Substitutions in a minibinder directed at Shewanella DsrE

Target, from the sulfur reduction protein DsrE of Shewanella: MKQIAVIFRTAPHRNGKAREGLEFALLAANLDQQVSLIFLDEGIFNLLAAQQPELIGNKDYIASFKAVDFYDIEPVLVAEEALAKFSLTQADLLYPASVSNAASIQQHLQSVDEVLVF

Starting minibinder, 78 residues: MKTLEEYRKEQLKEAQEFIESYDGPNMYVLLVDAKTGKYSVIFYDDPSPFPDLPEGVRIIDLSDPEEKKRLLEIIKEQ

This is the structural model for those sequences.
Amino acid sequence: MKQIAVIFRTAPHRNGKAREGLEFALLAANLDQQVSLIFLDEGIFNLLAAQQPELIGNKDYIASFKAVDFYDIEPVLVAEEALAKFSLTQADLLYPASVSNAASIQQHLQSVDEVLVF
Amino acid sequence: MKTLEEYRKEQLKEAQEFIESYDGPNMYVLLVDAKTGKYSVIFYDDPSPFPDLPEGVRIIDLSDPEEKKRLLEIIKEQ
């Protein structure tokens, strides 16, 4: 079992990277890898309730986060400084990610086998 | 779907290209050393969240030519 941290730094639908990251994470978890998700900077917008939830892209996104729970993807971390930068709190998130400081996130990243950045 | 190694190589190449072309201020690289000794590159426009970095975590100011040069050497060795 390989431990893989998947970092999200880009907003949803901006350039497709966030979708690729979620697809990779779900595939890796389905293949019995231990996957964690980390949301930094504009990547935290992937955790927000869709502003236009009826769009097909948003619907696919919501389904992806339901699969995160199904495959025991953990931990799911969101940077506290990113939330503060955009004036958000954990209560604004559609997924209950753990709010974490930079030191804790860096310690987690050093504990895994592989890190990918989307 | 790309493999983990394909994504890793692609992301390092994209990072290297950005680092080589960026000549502005306010761009920092957090160089993260995973348990396996493999590096990942994370870009920040503000270094304020890094007051107490663990061993193996390095922050590089892309406006500093010597730090930029050392970073590119590290990436090429990956």
């Amino acid at each position: 079992m390989k431990q893989i941290a998947v970092i999200f730094r880009t907003a949803p639908h901006r350039n497709g990277k966030a979708r690729e990251g979620l697809e990779f994470a779900l595939l890796a978890a389905n293949l019995d890898q231990q996957v964690s998700l980390i949301f930094l900077d504009e990547g935290i917008f992937n955790l927000l309730a869709a502003q236009q939830p009826e769009l097909i892209g948003n619907k696919d996104y919501i389904a992806s986060f339901k699969a995160v729970d199904f495959y025991d993807i953990e931990p799911v971390l969101v940077a506290e400084e990113a939330l503060a930068k955009f004036s958000l709190t954990q209560a604004d998130l559609l997924y209950p990610a753990s709010v974490s400081n930079a030191a804790s996130i860096q310690q987690h990243l050093q504990s895994v086998d592989e890190v990918l950045v989307f | 779907m790309k493999t983990l190694e394909e994504y890793r190589k692609e992301q390092l190449k994209e990072a290297q290209e950005f680092i080589e072309s960026y000549d502005g201020p306010n761009m920092y690289v957090l160089l993260v050393d995973a348990k396996t000794g493999k590096y990942s590159v994370i870009f920040y426009d503000d270094p304020s969240p890094f007051p107490d970095l663990p061993e193996g975590v390095r922050i590089i100011d892309l406006s500093d030519p010597e730090e930029k040069k050392r970073l590119l050497e590290i990436i090429k060795e990956q």

The site centres on the target's C-terminal strand, Glu114 to Phe118, and the preceding helix and loop, which carry Gln106, Leu109, Gln110 and Asp113. The binder's first helix lies against this strand and target Glu20 and Phe24. Its strands and loops cover the rest, extending to target Ile7, Arg9 and Lys85.

All structures and effects described here are computed, and none comes from a binding measurement. Each variant is built on and compared with the template, the best design so far.

(1) Binder Arg8 to Glu with Gln11 to Asn is predicted to weaken binding greatly. In the template's first helix, Arg8 grazes target Glu114 and Leu116, while Gln11 rests on target Leu116 and Val117 and hydrogen bonds to the Val117 backbone. The variant cannot be placed reliably on the target. An acid near Glu114 and a shorter amide could both contribute.

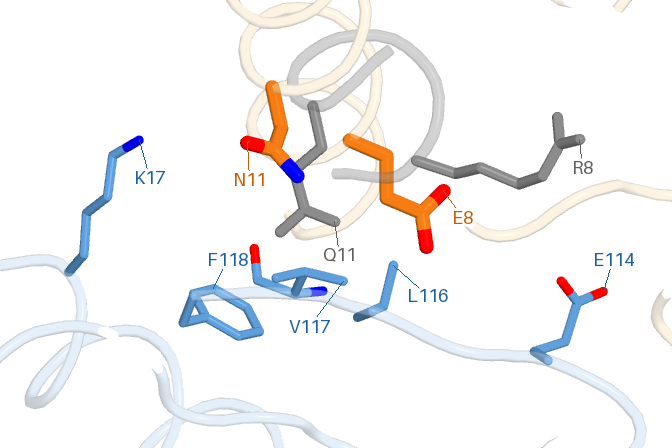
Binder Arg8 to Glu and Gln11 to Asn overlaid on the template pose, with old side chains gray, new ones orange and target residues, including Glu114, Leu116 and Val117, blue. Only one of the repeated predictions is pictured each time, with dashes for its possible hydrogen bonds; a bond that most other predictions lack is treated as absent in the text.

(2) Pairing binder Met1 to Ser with Gln11 to Asn is predicted to weaken binding. Ser1 gives up the methionine's packing against target Glu23, Phe24 and Leu27. Asn11 keeps the backbone hydrogen bond to target Val117 but no longer packs against that residue. Nearby, binder Leu4 shifts toward target Leu27 and Ala28, and target Glu20 exchanges its hydrogen bond with binder Tyr7 for a salt bridge with binder Lys2. Reduced nonpolar burial is a plausible cost.

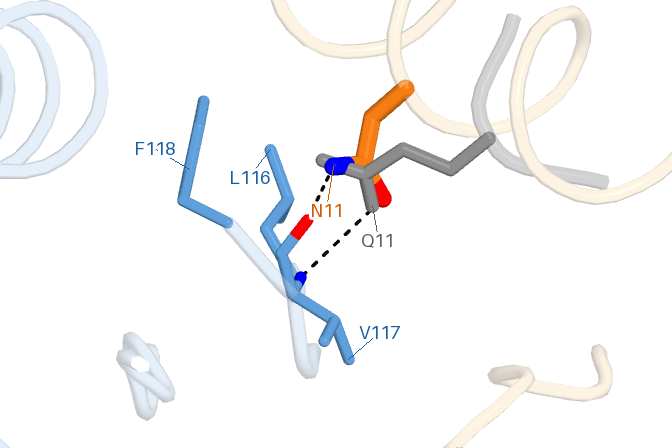
Binder Gln11 to Asn beside target Leu116, Val117 and Phe118.

(3) Binder Lys38 to His and Tyr44 to Glu, both in the second strand, are predicted to weaken binding sharply. Lys38 forms a salt bridge with target Glu114, and Tyr44 lies at the fringe of target Arg9, Leu40 and Gln106. No dependable pose emerges. The shorter, mostly neutral histidine probably replaces lysine poorly, although the new glutamate may also matter.

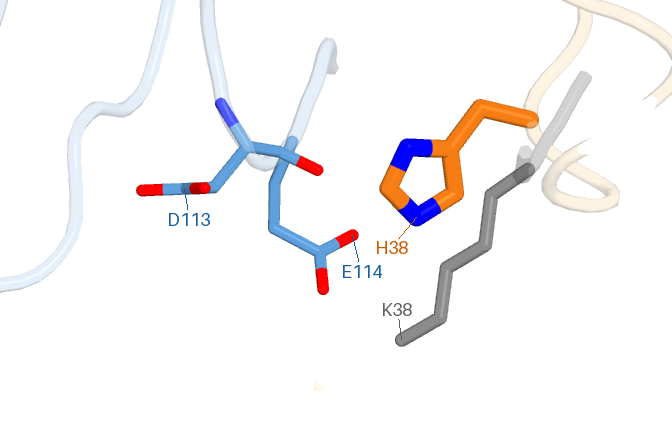
Binder Lys38 to His overlaid on the template pose, near target Asp113 and Glu114.

(4) With binder Val32 to Leu, Ala34 to Lys and Ser48 to Glu, binding is predicted to weaken greatly. In the first strand, Val32 contacts target Leu109, and Ala34 sits close to target Val112, Asp113 and Val115. Loop residue Ser48 has no persistent partner. Larger strand side chains may crowd the site, but the variant's placement is too uncertain to confirm this.

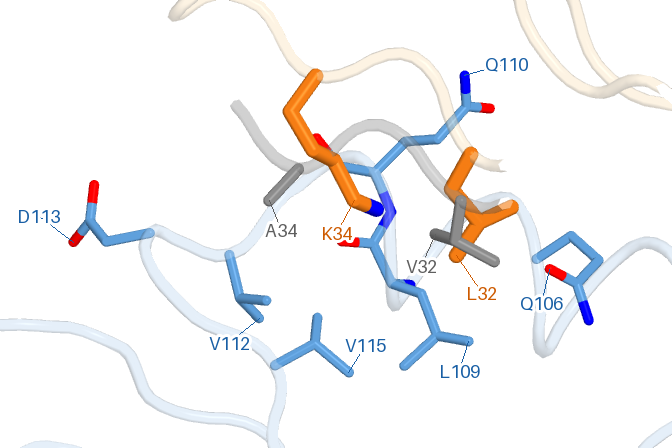
Binder Val32 to Leu and Ala34 to Lys overlaid on the template pose, near target Leu109, Val112 and Asp113.

(5) Binder Pro51 to Lys alone is predicted to weaken binding severely. This loop proline makes no lasting contact with the target, yet the variant lacks a reliable pose. The contacts do not explain the result; proline's restricted backbone may help to shape the loop.

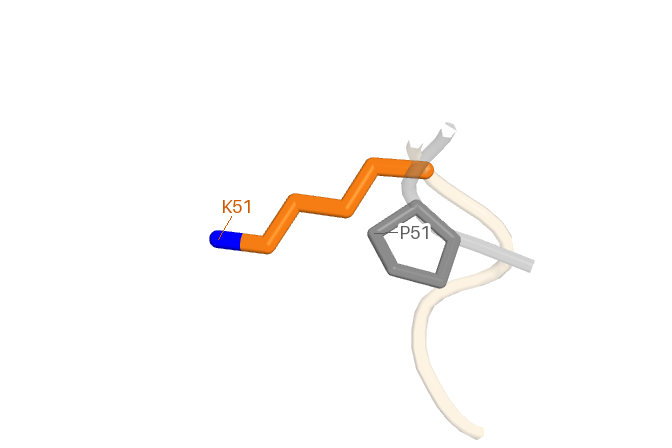
Binder Pro51 to Lys overlaid on the template pose, with no target residue close enough to draw.

(6) Changing binder Met1 to Val and Tyr7 to Trp is predicted to weaken binding greatly. Both original residues cover target Phe24, and Tyr7 also fits against target Leu116 and Phe118 while hydrogen bonding to Glu20. The new contacts are unresolved. Valine has less reach, and tryptophan is bulkier and lacks the hydroxyl, so either could spoil the fit.

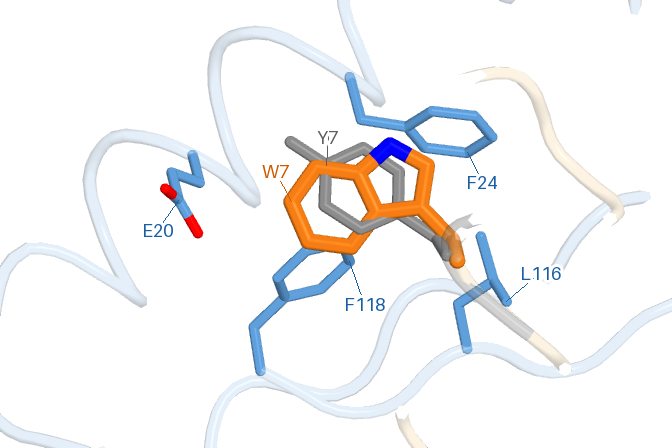
Binder Tyr7 to Trp among target Glu20, Phe24, Leu116 and Phe118.

(7) Binder Leu30 to Ile with Lys38 to Glu is predicted to weaken binding sharply. Leu30, in the first strand, leans on target Gln106, and Lys38 pairs with target Glu114. The variant has no well-defined placement. Turning a salt bridge into a pair of acids is a likely penalty, though its effect is not isolated.

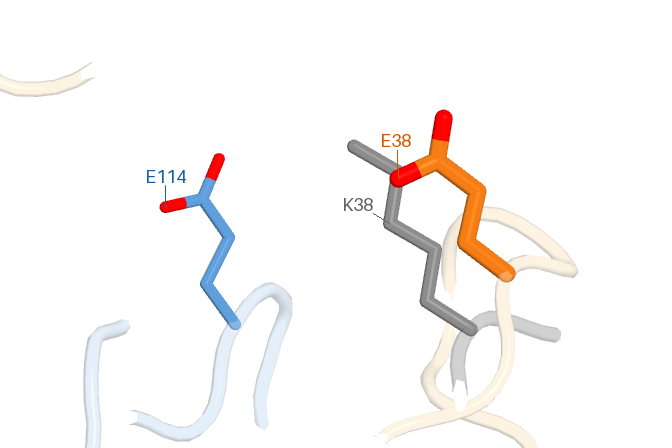
Binder Lys38 to Glu beside target Glu114.

(8) Together, binder Tyr7 to His and Lys35 to Glu are predicted to weaken binding greatly. Loop residue Lys35 forms a salt bridge with target Asp113, a hydrogen bond with Gln3, and backbone hydrogen bonds with Gln110 and Val112. No trustworthy pose is obtained. Glu35 may be repelled by Asp113, while His7 would offer less surface to target Phe24, Leu116 and Phe118.

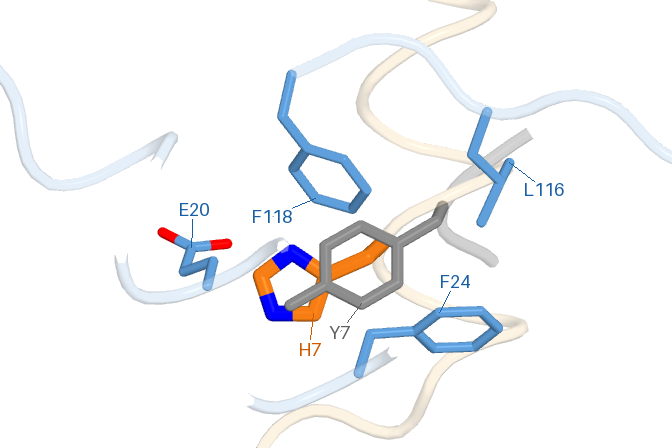
Binder Tyr7 to His overlaid on the template pose, among target Glu20, Phe24, Leu116 and Phe118.

(9) The single binder substitution Pro54 to Val is predicted to weaken binding severely. The loop proline lies against target Gln106, and the variant cannot be positioned with confidence. That contact hardly explains so large an effect; a β-branched residue may suit this loop poorly.

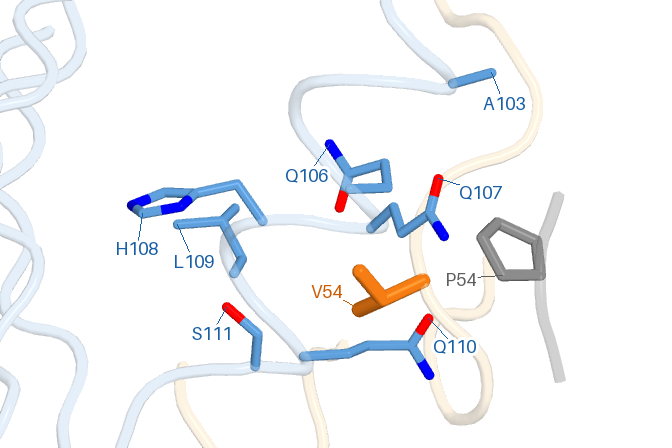
Binder Pro54 to Val overlaid on the template pose, near target Ala103, Gln106, Gln107 and Gln110.

(10) For binder Leu30 to Pro, binding is predicted to weaken greatly. Leu30 contacts target Gln106, whereas the variant's contacts cannot be assigned. Proline lacks the backbone NH used in strand pairing, so it may disturb the binder's own fold.

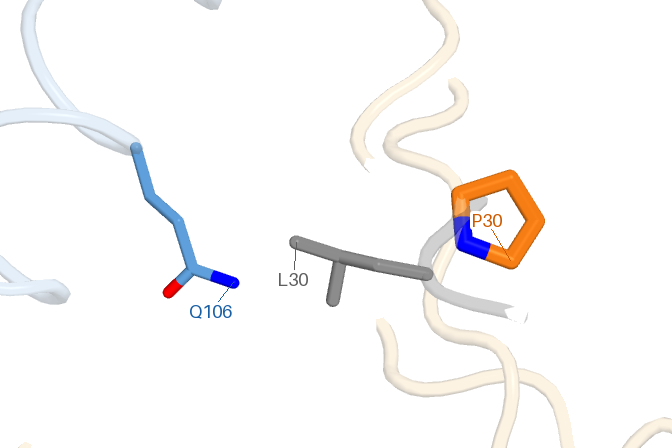
Binder Leu30 to Pro beside target Gln106.

(11) Binder Leu4 to Val with Ala34 to Asn is predicted to strengthen binding. Where alanine only skims the target, Asn34 hydrogen bonds to the backbone of target Asp113. In the first helix, Val4 retains contact with target Phe24 and Glu114 but loses Ile4. Binder Lys35 gains packing against target Ser111, while binder Pro54 loses its packing against Gln106. The new hydrogen bond is the likelier benefit, but neither substitution is tested alone. Both enter the template.

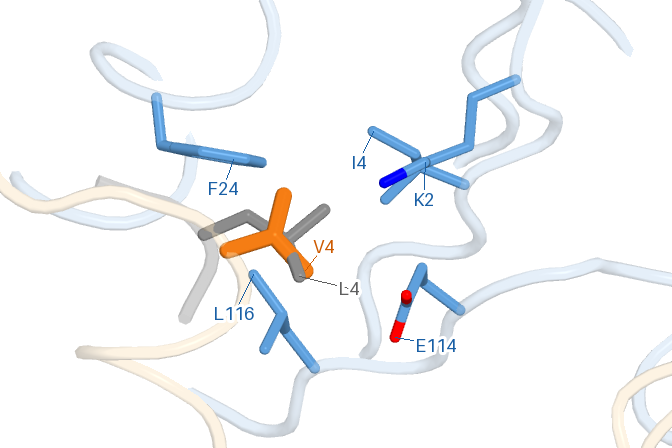
Binder Leu4 to Val among target Ile4, Phe24, Glu114 and Leu116.

(12) Combining binder Arg8 to Val, Gln11 to Phe and Phe50 to Tyr is predicted to weaken binding greatly, and the template stands. Arg8 is peripheral, Gln11 bonds to the backbone of target Val117, and loop residue Phe50 rests on target Ala102 and Gln106. The variant's pose is uncertain. A phenyl ring cannot supply glutamine's hydrogen bond, which may account for part of the loss.

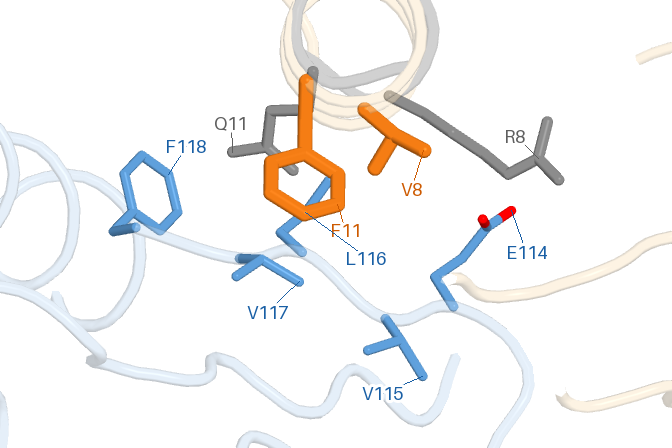
Binder Arg8 to Val and Gln11 to Phe overlaid on the template pose, along target Glu114 to Phe118.

(13) Binder Pro54 to Lys is predicted to strengthen binding. In this template the proline only brushes target Gln110. Lys54 lies against target Ala103 and Gln107 and hydrogen bonds through its backbone to Gln106, although binder Leu30 loses its contact there. A long, flexible side chain may let the loop settle against the target helix in a way that valine, tried on the earlier template, does not. Lys54 is carried forward.

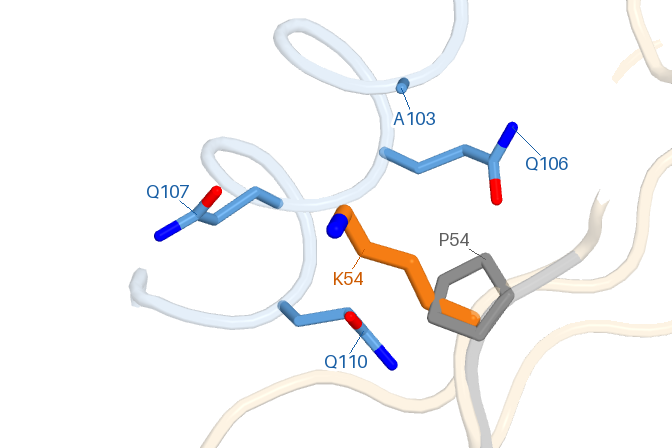
Binder Pro54 to Lys beside target Ala103, Gln106, Gln107 and Gln110.

(14) With binder Val4 to Leu, Asp33 to Glu and Asp52 to Glu, binding is predicted to strengthen. The restored Leu4 reaches target Ile4 again. Glu33 and Glu52, like the aspartates, make only glancing contact with target Gln110 and Gln106, respectively, and binder Val57 loses its packing against Gln110. Fuller hydrophobic contact at position 4 is a reasonable but untested explanation. All three substitutions join the template.

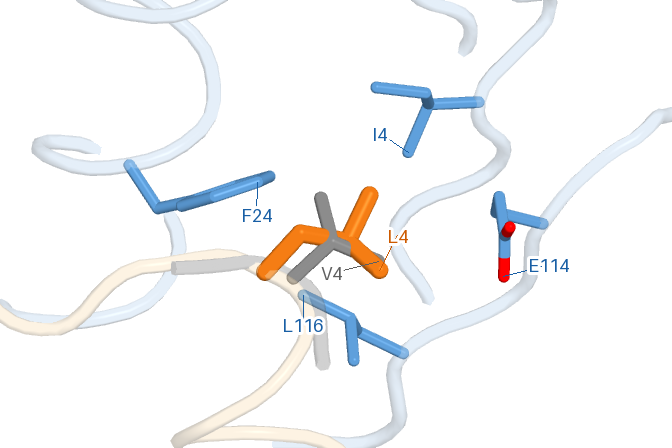
Binder Val4 to Leu among target Ile4, Phe24, Glu114 and Leu116.

(15) Binder Val32 to Leu, now on its own, is predicted to weaken binding and is not retained. Leucine adds target Gln106 and Gln110 to the existing Leu109 contact, but binder Lys35 loses its backbone hydrogen bond with target Val112. The extra bulk appears to gain packing at the expense of the adjoining loop's fit.

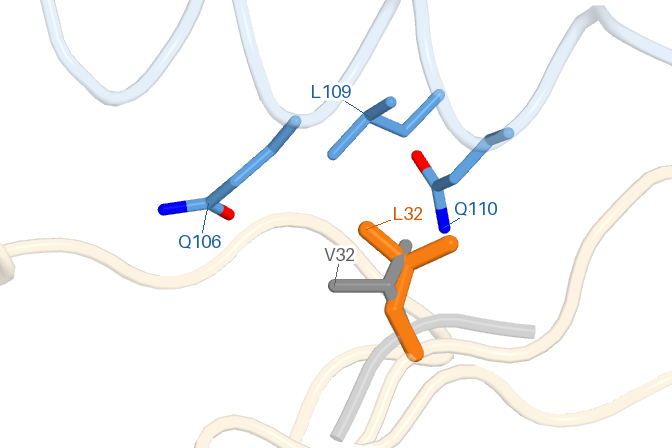
Binder Val32 to Leu beside target Gln106, Leu109 and Gln110.

(16) Binder Glu33 to Arg, Asp45 to Ala and Glu55 to Leu are together predicted to weaken binding sharply. Position 33 remains marginal, and Leu55 preserves the backbone hydrogen bond to target Gln110. Ala45 removes a like charge near target Asp41, but also the salt bridge with target Lys85. Among other shifts, binder Lys54 loses its Ala103 contact and Gln106 hydrogen bond. These losses in the binder's loops may jointly explain the result.

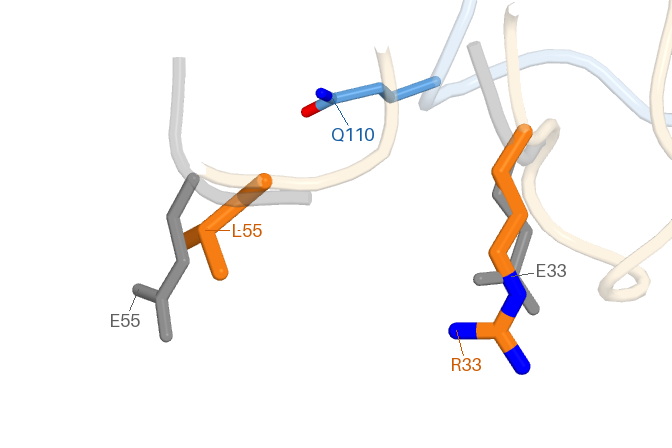
Binder Glu33 to Arg and Glu55 to Leu near target Gln110.

(17) Changing binder Ile42 to Pro is predicted to weaken binding greatly. Isoleucine, in the second strand, sits against target Ile7, which proline scarcely reaches. Binder Phe43, Tyr44 and Phe50 gain contacts, but the backbone bond between binder Lys35 and target Val112 disappears. Lost hydrophobic packing and a distorted strand are plausible causes.

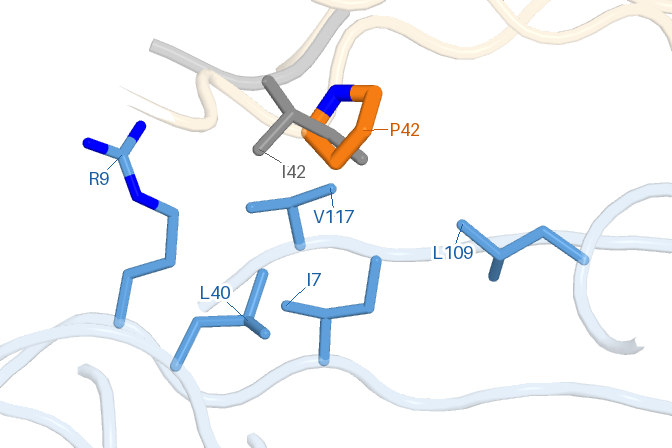
Binder Ile42 to Pro among target Ile7, Arg9, Leu40 and Leu109.

(18) Binder Ser40 to Asn, Ile42 to Gln and Leu53 to His are predicted to weaken binding. Asn40 keeps the contact with target Val115, and His53 loses a faint one with Gln106. Gln42 touches target Ile7, Leu40 and Val117 and hydrogen bonds to Arg9. However, binder Asp45 loses its salt bridge, and Lys54 trades its Gln106 bond and Ala103 packing for a bond to the Ala103 backbone. These shifts, or an amide in largely nonpolar surroundings, may outweigh the gains.

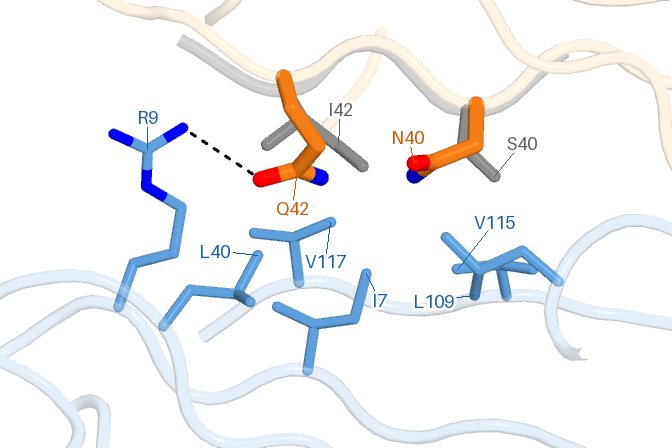
Binder Ser40 to Asn and Ile42 to Gln near target Ile7, Arg9, Leu40, Val115 and Val117.

(19) With binder Tyr7 to Leu, Val32 to Trp and Val57 to Ile, binding is predicted to weaken. Leu7 keeps the hydrophobic partners of tyrosine but loses target Glu20. Trp32 bonds to the backbone of target Leu109 and spreads across Val112 to Val115, while Ile57 adds target Gln110. Binder Asn34 switches its hydrogen bond from target Asp113 to Glu114, binder Lys35 loses target Gln3, and binder Met1 loses target Phe24. The missing hydroxyl and crowding near the binder loop may both contribute.

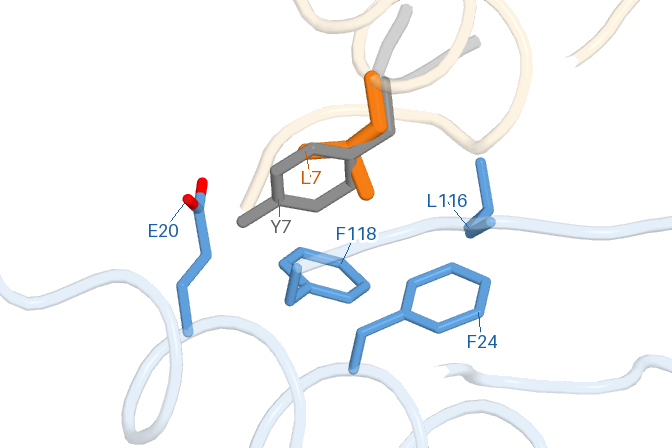
Binder Tyr7 to Leu among target Glu20, Phe24, Leu116 and Phe118.

The best design overall is variant 14: MKTLEEYRKEQLKEAQEFIESYDGPNMYVLLVENKTGKYSVIFYDDPSPFPELKEGVRIIDLSDPEEKKRLLEIIKEQ

It differs from the start by Asp33 to Glu, Ala34 to Asn, Asp52 to Glu and Pro54 to Lys. Together these are predicted to strengthen binding greatly, and the interface is modelled with confidence.

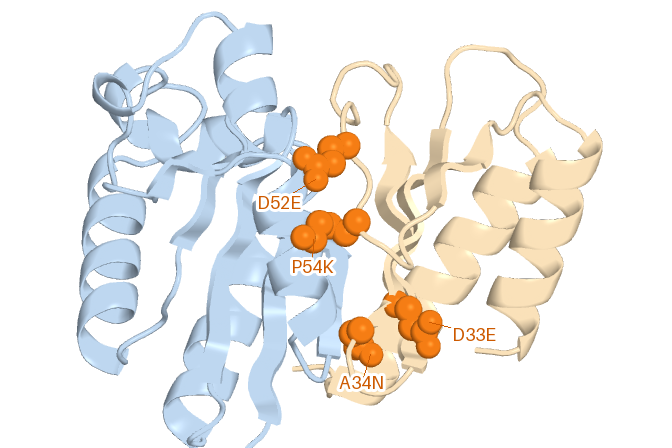
The final complex, with the target pale blue, the binder pale orange and side chains that differ from the start as orange spheres.

The predictions favor a binder that covers the hydrophobic patch around target Phe24 and Leu116 with Met1, Leu4 and Tyr7, the last also bonding to target Glu20. They favor polar side chains that reach exposed target backbone: binder Gln11 at Val117, and binder Asn34 and Thr36 at Asp113. The preferred charges are complementary, with binder Lys35 and Lys38 facing target Asp113 and Glu114, and binder Glu14 and Asp45 facing target Lys17 and Lys85. These preferences rest on modelled contacts and combined substitutions.

Single substitutions give more direct support for a compact valine at binder position 32, isoleucine at 42, proline at 51 and a long, flexible lysine at 54. The predictions disfavor proline at strand positions 30 and 42, valine at 54, added bulk at 32 and, less certainly, acids at 35 and 38. Extra packing is not expected to help when it costs the hydrogen bonds around target Val112 and Asp113.